# Nanobody substitutions against a Chitinophagaceae helix-turn-helix protein

The target is a helix-turn-helix protein from Chitinophagaceae, or possibly one domain of it.

Target sequence: MARKAKQKVVIQTISDKEIDAIHLAIGKMLKERREALNATIDDFAYQVNISRSGLIRIEKGQDLTLRSLLKVVRGLGTTPEELFSAIPHKSSK

Starting nanobody (VHH), numbered sequentially along the chain: QVQLVESGGGLVQAGGSLRLSCAASGFTTTSYIFAWYRQAPGKEREWVAAITILDGITKYADSVKGRFTISRDNAKNTVYLQMNSLKPEDTAVYYCYVVSRNSYWGQGTQVTVSA

Backbone model:
Amino acid sequence: MARKAKQKVVIQTISDKEIDAIHLAIGKMLKERREALNATIDDFAYQVNISRSGLIRIEKGQDLTLRSLLKVVRGLGTTPEELFSAIPHKSSK
Amino acid sequence: QVQLVESGGGLVQAGGSLRLSCAASGFTTTSYIFAWYRQAPGKEREWVAAITILDGITKYADSVKGRFTISRDNAKNTVYLQMNSLKPEDTAVYYCYVVSRNSYWGQGTQVTVSA
Repeated sequence: MARKAKQKVVIQTISDKEIDAIHLAIGKMLKERREALNATIDDFAYQVNISRSGLIRIEKGQDLTLRSLLKVVRGLGTTPEELFSAIPHKSSK
Repeated sequence: QVQLVESGGGLVQAGGSLRLSCAASGFTTTSYIFAWYRQAPGKEREWVAAITILDGITKYADSVKGRFTISRDNAKNTVYLQMNSLKPEDTAVYYCYVVSRNSYWGQGTQVTVSA
């Protein structure tokens, strides 16, 4: 059986601008979802066990750790899978 | 394209009940939080109740706790607001609101509670 030619694997990269845009989209989405539950920053941050300043930074699209994201996502009654499927991303570039 | 359609509003005497519905169409991919807001004449729009679609977690404004119940039918992409023991101060246009990737508002349904 003749050996199949394998396609060359292309290693795709992501720019800082695209990363920043994703942070902003996540922050906006998390803020709007928190507001839809009528939860204040103070109450929500306390309930999900993150600092108030940490939540503010996340919602502004700034500092975001996986640990903090998981706490916020659970507090919003969703999953990481559902959240990431909802954020815009470039699948065809 | 996402559209939200409220129904079930009307005129009712104080102490009566109404059930509002919010039917969503055009959703394809995302988890949602549904909320009901209301706006009385000359006042700012105020939050009334919310439900998370995935987990079914509900929250209520203090002014409606024990009287209103929010629920969902995920098969129909529809959220309900059961309003019992209605008071004249509940008179408002009621809007459904959904937030997922983006946020969307319904056009509103009038609820009028007469003394």

All structures and binding effects here are computed rather than measured, and may be mistaken.

## 1. S31→R + L54→Q

S31→R in CDR1 and L54→Q in CDR2 leave the modelled interaction about as strong as in the starting design, which remains the baseline. Binder S31 hydrogen-bonds to target R33 and T78. Arginine holds R33 through a backbone hydrogen bond and lies against T78, T79 and E82, while glutamine gives up the contact leucine makes with T78. New hydrogen bonds from binder R101 to target S85 and binder S103 to target E32 may offset the losses.

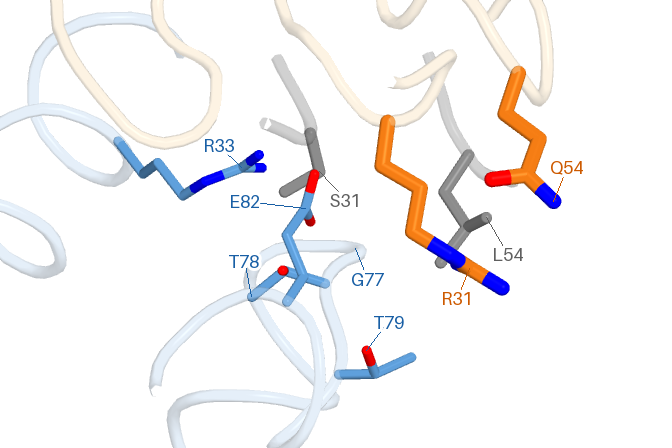
S31→R + L54→Q near target R33, G77, T78, T79 and E82, with old side chains gray, new ones orange and target residues blue. Only one of the repeated predictions is pictured each time, with dashes for its possible hydrogen bonds; the discussion ignores those that don't recur across predictions.

## 2. S100→Y + R101→Y

With S100→Y + R101→Y in CDR3, the modelled interaction is essentially unchanged, and the baseline stays. Binder Y100 keeps serine's backbone hydrogen bond to target R33 and also touches A86. Y101 retains arginine's contacts with target A86 and P88, reaches A25 and M29, and forms a backbone hydrogen bond to K28. The contacts do not explain why this broader coverage brings no gain.

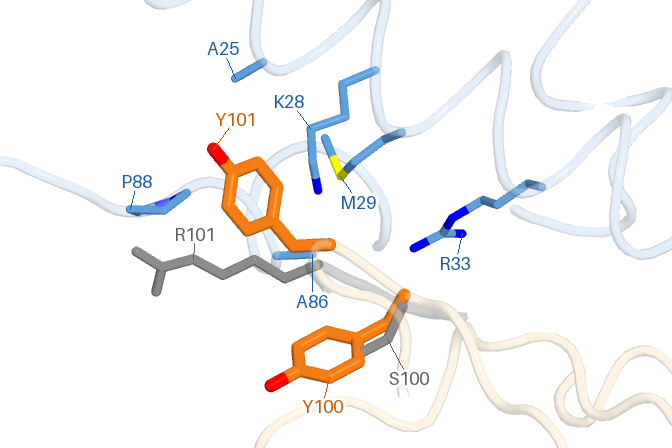
S100→Y + R101→Y with target A25, K28, M29, R33, A86 and P88.

## 3. S31→R + S103→N

The modelled interaction gets weaker with S31→R + S103→N, and the pair is dropped. The variant has no reliable placement on the target. In the baseline, binder S31 bonds to target R33 and T78, whereas S103 in CDR3 only grazes target E32. Since R31 is tolerated in trial 1, the loss may come from N103 or from the combination.

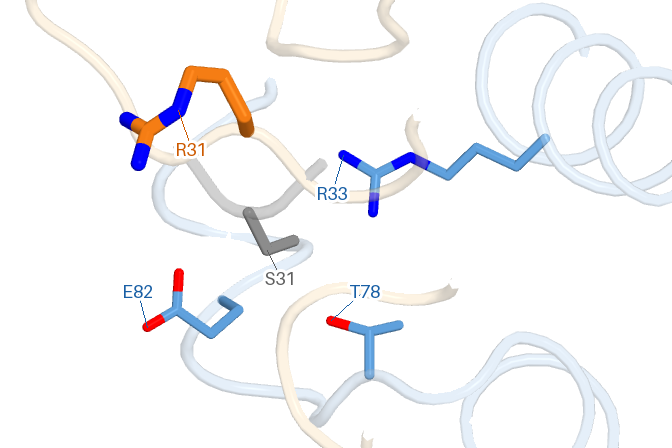
S31→R near target R33, T78 and E82, with the variant laid onto the baseline pose.

## 4. R101→W

R101→W makes the modelled interaction stronger and enters the baseline. Arginine at this CDR3 position touches only target A86 and P88. Tryptophan keeps both and extends over A25, I26 and M29 on one target helix, L83 on another, and I87 in the following loop. This surface is nonpolar, so a broad aromatic ring probably covers it better than a flexible, charged side chain does.

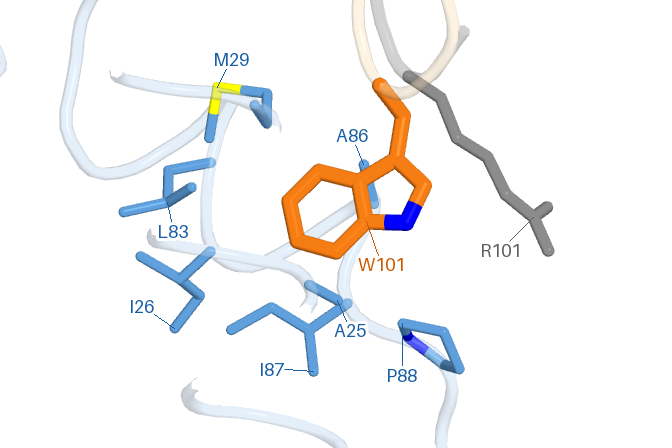
R101→W among target A25, I26, M29, L83, A86, I87 and P88.

## 5. S31→R + I33→P + A50→R

Under S31→R + I33→P + A50→R, the modelled interaction becomes much weaker, and none is kept. No dependable pose emerges. In the baseline, binder I33 in CDR1 rests on target R33, A36 and L37, and A50 in CDR2 also meets L37. Proline could distort the binder backbone, and arginine at 50 would put bulk and charge against a leucine. The trial cannot separate these effects from that of R31.

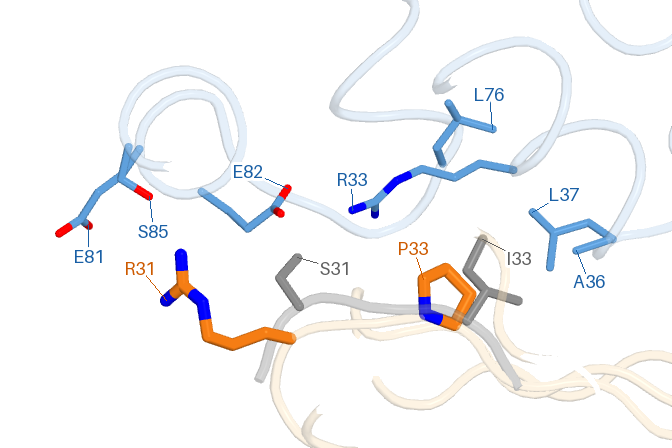
S31→R + I33→P near target R33, A36, L37, L76 and E82, with the variant laid onto the baseline pose.

## 6. S100→N

S100→N has no appreciable effect on the modelled interaction, so the baseline keeps serine. Asparagine loses the backbone hydrogen bond to target R33 and only brushes M29 and R33. That bond therefore seems to contribute little by itself.

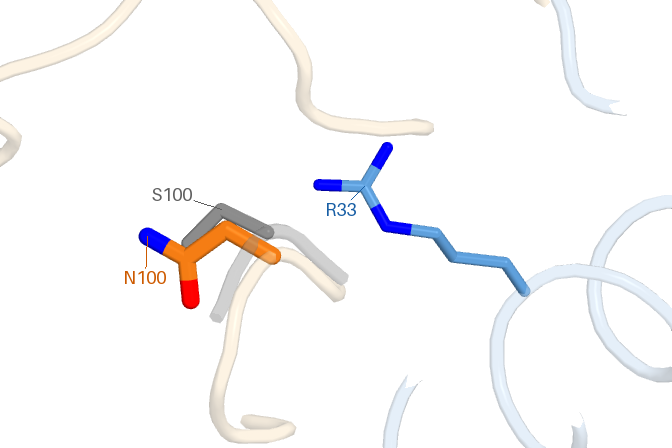
S100→N beside target R33.

## 7. T29→A

After T29→A in CDR1, the modelled interaction holds steady, and the substitution is not adopted. Both side chains make only marginal contact with target E82, although neighbouring binder T30 gains a backbone hydrogen bond to it. Position 29 appears too peripheral for this trimming to matter.

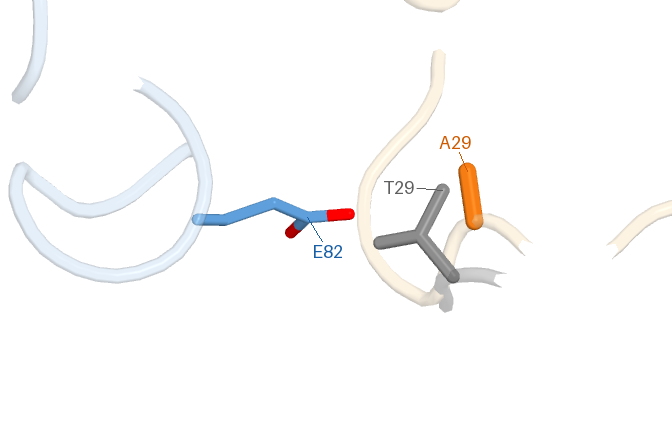
T29→A near target E82.

## 8. L54→P + D55→I + S100→D

Together, L54→P + D55→I + S100→D strengthen the modelled interaction, and all three join the baseline. In CDR2, proline trades leucine's contact with target T78 for a light touch on E82, while isoleucine takes over aspartate's place against G77. Binder D100 preserves the backbone hydrogen bond to target R33, and W101 gains a hydrogen bond to the backbone of target L83.

Isoleucine may suit the glycine-containing target loop because it avoids burying a charge, and proline may stiffen CDR2. No single substitution can be credited.

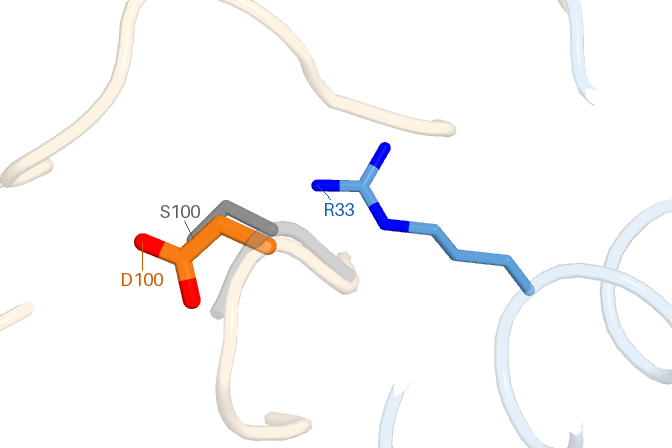
S100→D beside target R33.

## 9. A35→I + T52→G + Y97→E

The modelled interaction weakens sharply with A35→I + T52→G + Y97→E, leaving the baseline in place. The variant cannot be positioned with confidence. Beforehand, binder Y97 in CDR3 lies against target A36, A35 in CDR1 just reaches the same residue, and T52 in CDR2 skims target L37. Possible causes include crowding by isoleucine, a looser loop with glycine, and a negative charge replacing a ring near the target helix that carries E32.

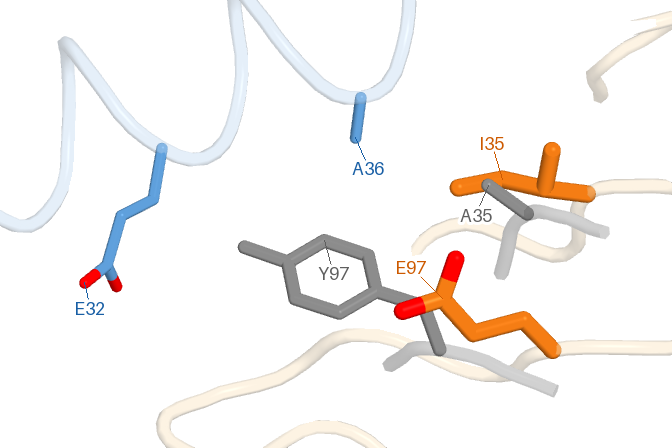
A35→I + Y97→E near target E32 and A36.

## 10. W101→Y

W101→Y leaves the modelled interaction at about the same strength, and tryptophan is retained. Tyrosine still covers target A25, M29, I87 and P88. It loses I26, L83 and F84, including the bond to the L83 backbone, but gains contact and a backbone hydrogen bond with K28. Binder S103 also loses a hydrogen bond to target E32. Either ring seems to serve here, although tyrosine gives no gain over arginine when paired with Y100 in trial 2, so its value may depend on its neighbours.

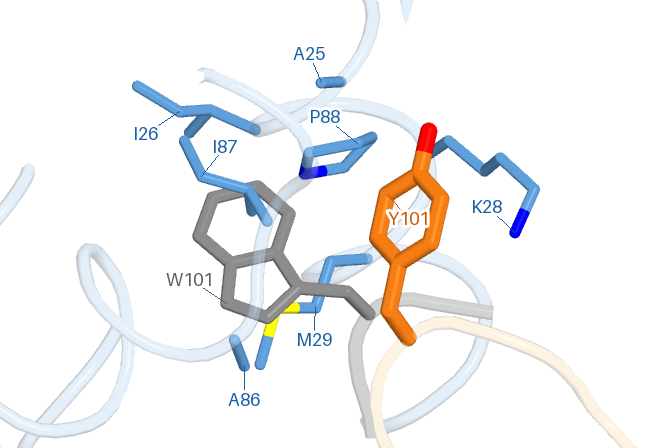
W101→Y with target A25, I26, K28, M29, A86, I87 and P88.

## 11. Y32→E + Y97→R + V99→Q

Y32→E + Y97→R + V99→Q produces a far weaker modelled interaction and is discarded. Binder position 32 in CDR1 stays at the fringe of target R33, and R97 only grazes target E32 and A36, where tyrosine sits firmly on A36. Binder Q99 keeps valine's contacts with target E32 and R33, reaches A36 and hydrogen-bonds to E32.

Binder T30 and S31 gain hydrogen bonds to target E82, but W101 loses A25, I26 and its bond to the L83 backbone. The added polar contacts apparently fail to compensate for poorer nonpolar packing.

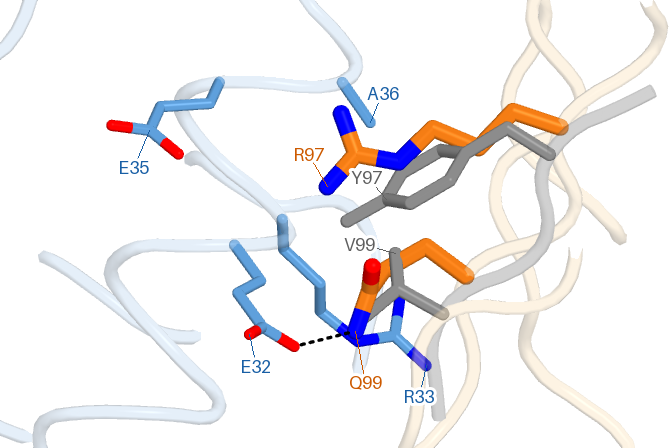
Y97→R + V99→Q beside target E32, R33, E35 and A36.

## 12. T30→R + I33→V

The modelled interaction gets stronger with T30→R + I33→V, and this CDR1 pair is carried into the baseline. Threonine hardly reaches target E82, whereas arginine lies against it and forms a salt bridge. Valine maintains isoleucine's contacts with target R33, A36 and L37. Binder T52 now settles onto target L37, L76 and G77, although W101 loses its packing against L83 and S103 its bond to target E32.

The charge pairing and a closer fit allowed by the smaller valine are both plausible causes, and the trial does not distinguish them.

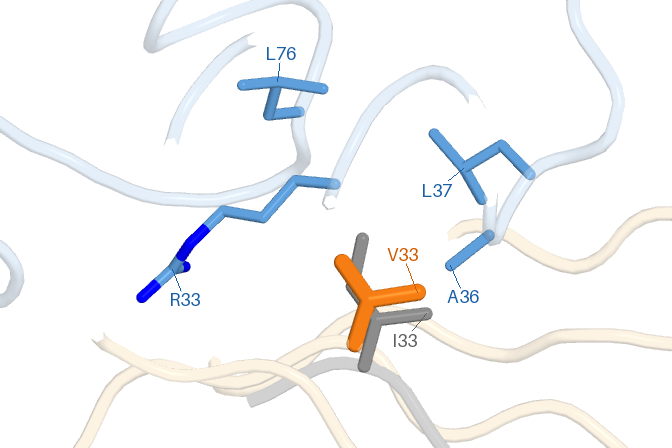
I33→V with target R33, A36, L37 and L76.

## 13. V33→P

V33→P alone makes the modelled interaction much weaker, so the baseline keeps valine. Its fit against target R33, A36 and L37 gives way to an uncertain pose. Proline is similar in size, but it lacks a backbone NH and restricts backbone angles, so it probably disturbs the binder strand that presents this side chain. It could also be enough to account for trial 5.

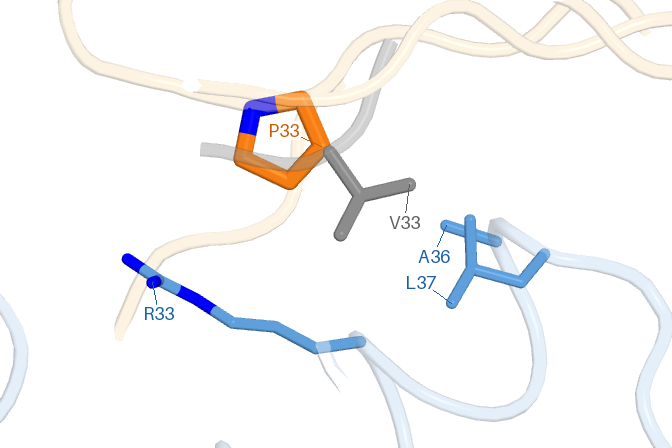
V33→P at target R33, A36 and L37.

## 14. Y32→R + A35→Y

With Y32→R + A35→Y, the modelled interaction is again far weaker, and neither is kept. The binder finds no convincing pose. Originally, binder Y32 and A35 have only slight contact with target R33 and A36, respectively. Arginine could be repelled by target R33, and tyrosine may not fit the space alanine occupies. Overfilling position 35 would also be consistent with trial 9.

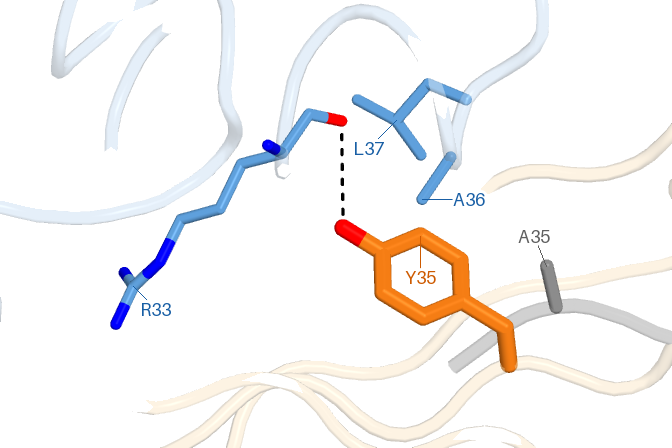
A35→Y near target R33, A36 and L37.

## 15. S31→D + I57→M

S31→D + I57→M weakens the modelled interaction, and the baseline stands. Binder D31 forms a salt bridge with target R33 and keeps serine's hydrogen bond to T78, but its negative charge sits close to target E82. In CDR2, methionine meets target L37 in place of isoleucine's G77. Binder T52 loses L37 and L76 and P54 loses T78, while W101 gains L83 and A86. Repulsion from E82, the rearranged CDR2 contacts, or both may outweigh the salt bridge.

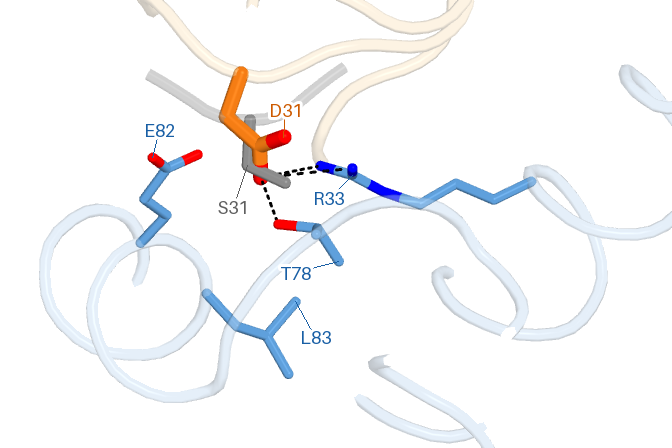
S31→D among target R33, T78, E82 and L83.

## 16. V33→D + I57→N

A large drop in the strength of the modelled interaction follows V33→D + I57→N, which is set aside. No trustworthy pose is obtained. Both substitutions replace nonpolar binder side chains: V33 against target R33, A36 and L37, and I57 against G77. Despite the nearby arginine, burying aspartate beside alanine and leucine is likely to be costly, though N57 may share responsibility.

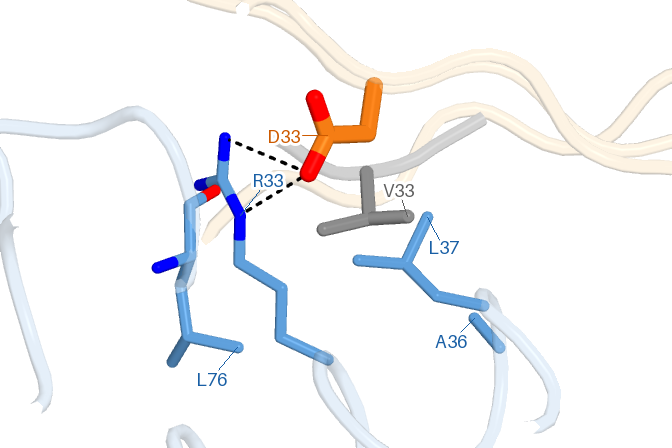
V33→D near target R33, A36, L37 and L76.

## 17. A35→L + T52→F + I53→N

A35→L + T52→F + I53→N leaves the modelled interaction much weaker and the baseline unaltered. The variant's position on the target is unresolved. In the baseline, binder T52 nestles against target L37, L76 and G77, while A35 brushes A36 and I53 brushes G77 and T78. Phenylalanine may be too large for threonine's space, and leucine once more enlarges position 35, but neither effect is isolated from N53.

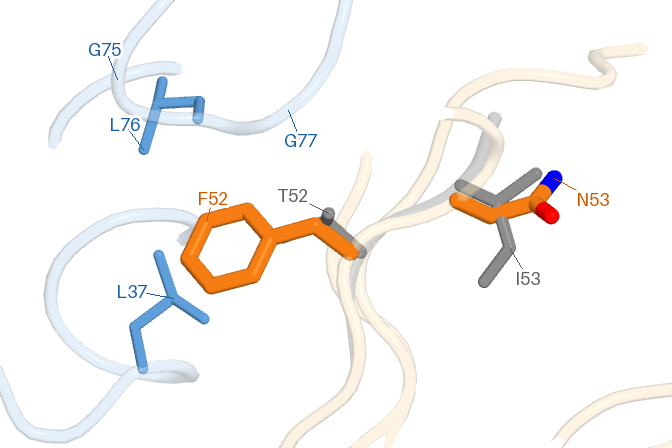
T52→F + I53→N near target L37, G75, L76 and G77, with the variant laid onto the baseline pose.

## 18. K59→Y

The modelled interaction gets weaker when K59→Y is made in CDR2, so lysine stays. Lysine both lies against target L37 and hydrogen-bonds to its backbone, whereas tyrosine keeps only the packing. Binder T52 also loses contact with L37, and I57 with target G77. The flexible lysine probably reaches the backbone carbonyl at this helix end in a way the rigid ring cannot, helping to seat CDR2.

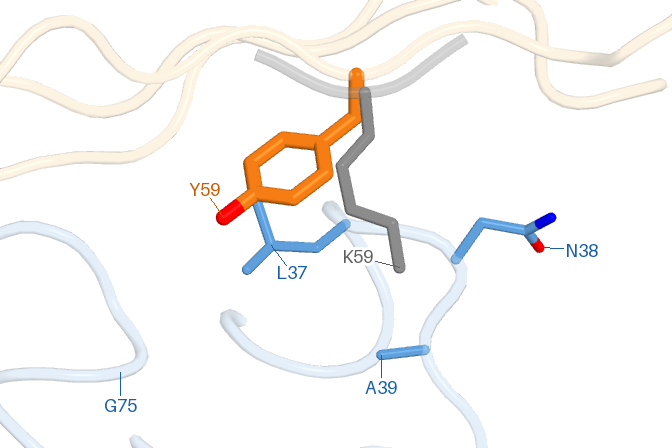
K59→Y beside target L37, N38, A39 and G75.

## 19. T52→D + I53→V + S103→Y

T52→D + I53→V + S103→Y results in a weaker modelled interaction and is not taken up. Binder D52 keeps target L37 and hydrogen-bonds to Q47, but loses threonine's contacts with L76 and G77. Positions 53 and 103 remain marginal, with V53 near target L76 and Y103 near K28 and E32.

Binder S31 trades its hydrogen bond to target T78 and its contact with E82 for packing on T78 and a bond to the L76 backbone, while P54 moves from T78 to G77. This suggests a shifted, less favorable fit, possibly prompted by the charge at 52.

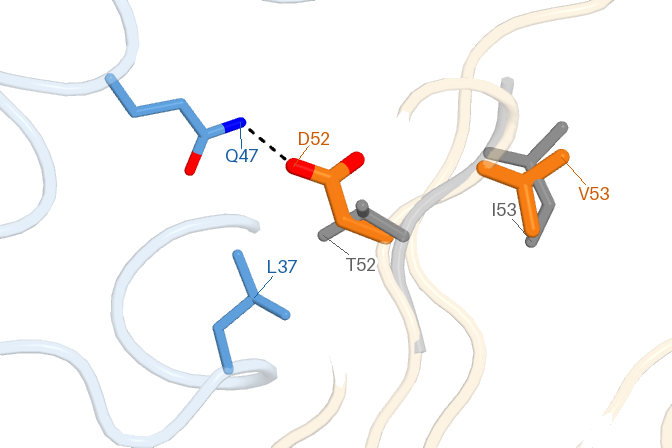
T52→D + I53→V with target L37 and Q47, with the baseline binder laid onto the variant's pose.

## The resulting design and the target's preferences

The best design overall is that of trial 12, carrying T30→R + I33→V + L54→P + D55→I + S100→D + R101→W. Its modelled interaction is far stronger than that of the starting design, and its interface is predicted with confidence.

Final sequence: QVQLVESGGGLVQAGGSLRLSCAASGFTTRSYVFAWYRQAPGKEREWVAAITIPIGITKYADSVKGRFTISRDNAKNTVYLQMNSLKPEDTAVYYCYVVDWNSYWGQGTQVTVSA

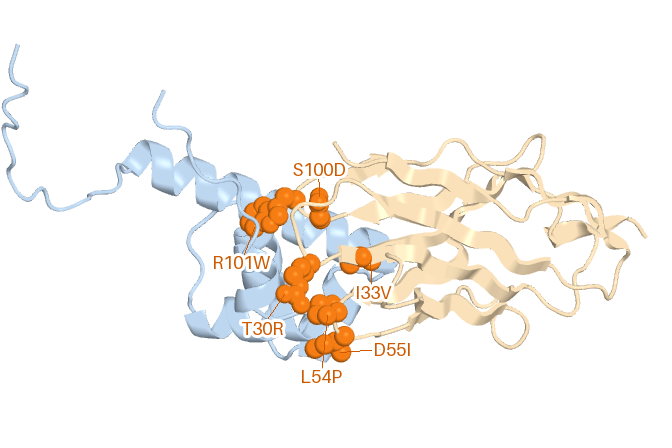
The whole final complex, with the target pale blue, the binder pale orange and side chains that differ from the start shown as orange spheres.

The predictions favor an aromatic side chain at binder position 101 to cover the nonpolar target patch around A25, I26, M29, F84 and I87. Tryptophan provides the only gain isolated to one substitution, and tyrosine performs comparably in a later baseline. Against the target helix bearing E32, R33, A36 and L37, they favor valine or isoleucine at binder 33, supported by Y97, V99, A50 and framework W47, which is never varied. Binder K59 is preferred over tyrosine for bonding to the target L37 backbone.

Around the target loop at G77 and T78, the favored design uses a compact threonine at binder 52 and nonpolar P54, I55 and I57. It pairs binder R30 with target E82 and keeps a small, neutral serine at 31 to hydrogen-bond with target R33 and T78. Binder positions 29 and 100 appear more permissive.

The clearest things to avoid are proline at binder 33 and tyrosine at 59. Evidence from combined substitutions also argues against larger side chains at 35, charge at 33, 50, 52 or 97, and an acidic residue at 31 beside target E82. Overall, the predictions favor added polar contacts only when the nonpolar fit is preserved.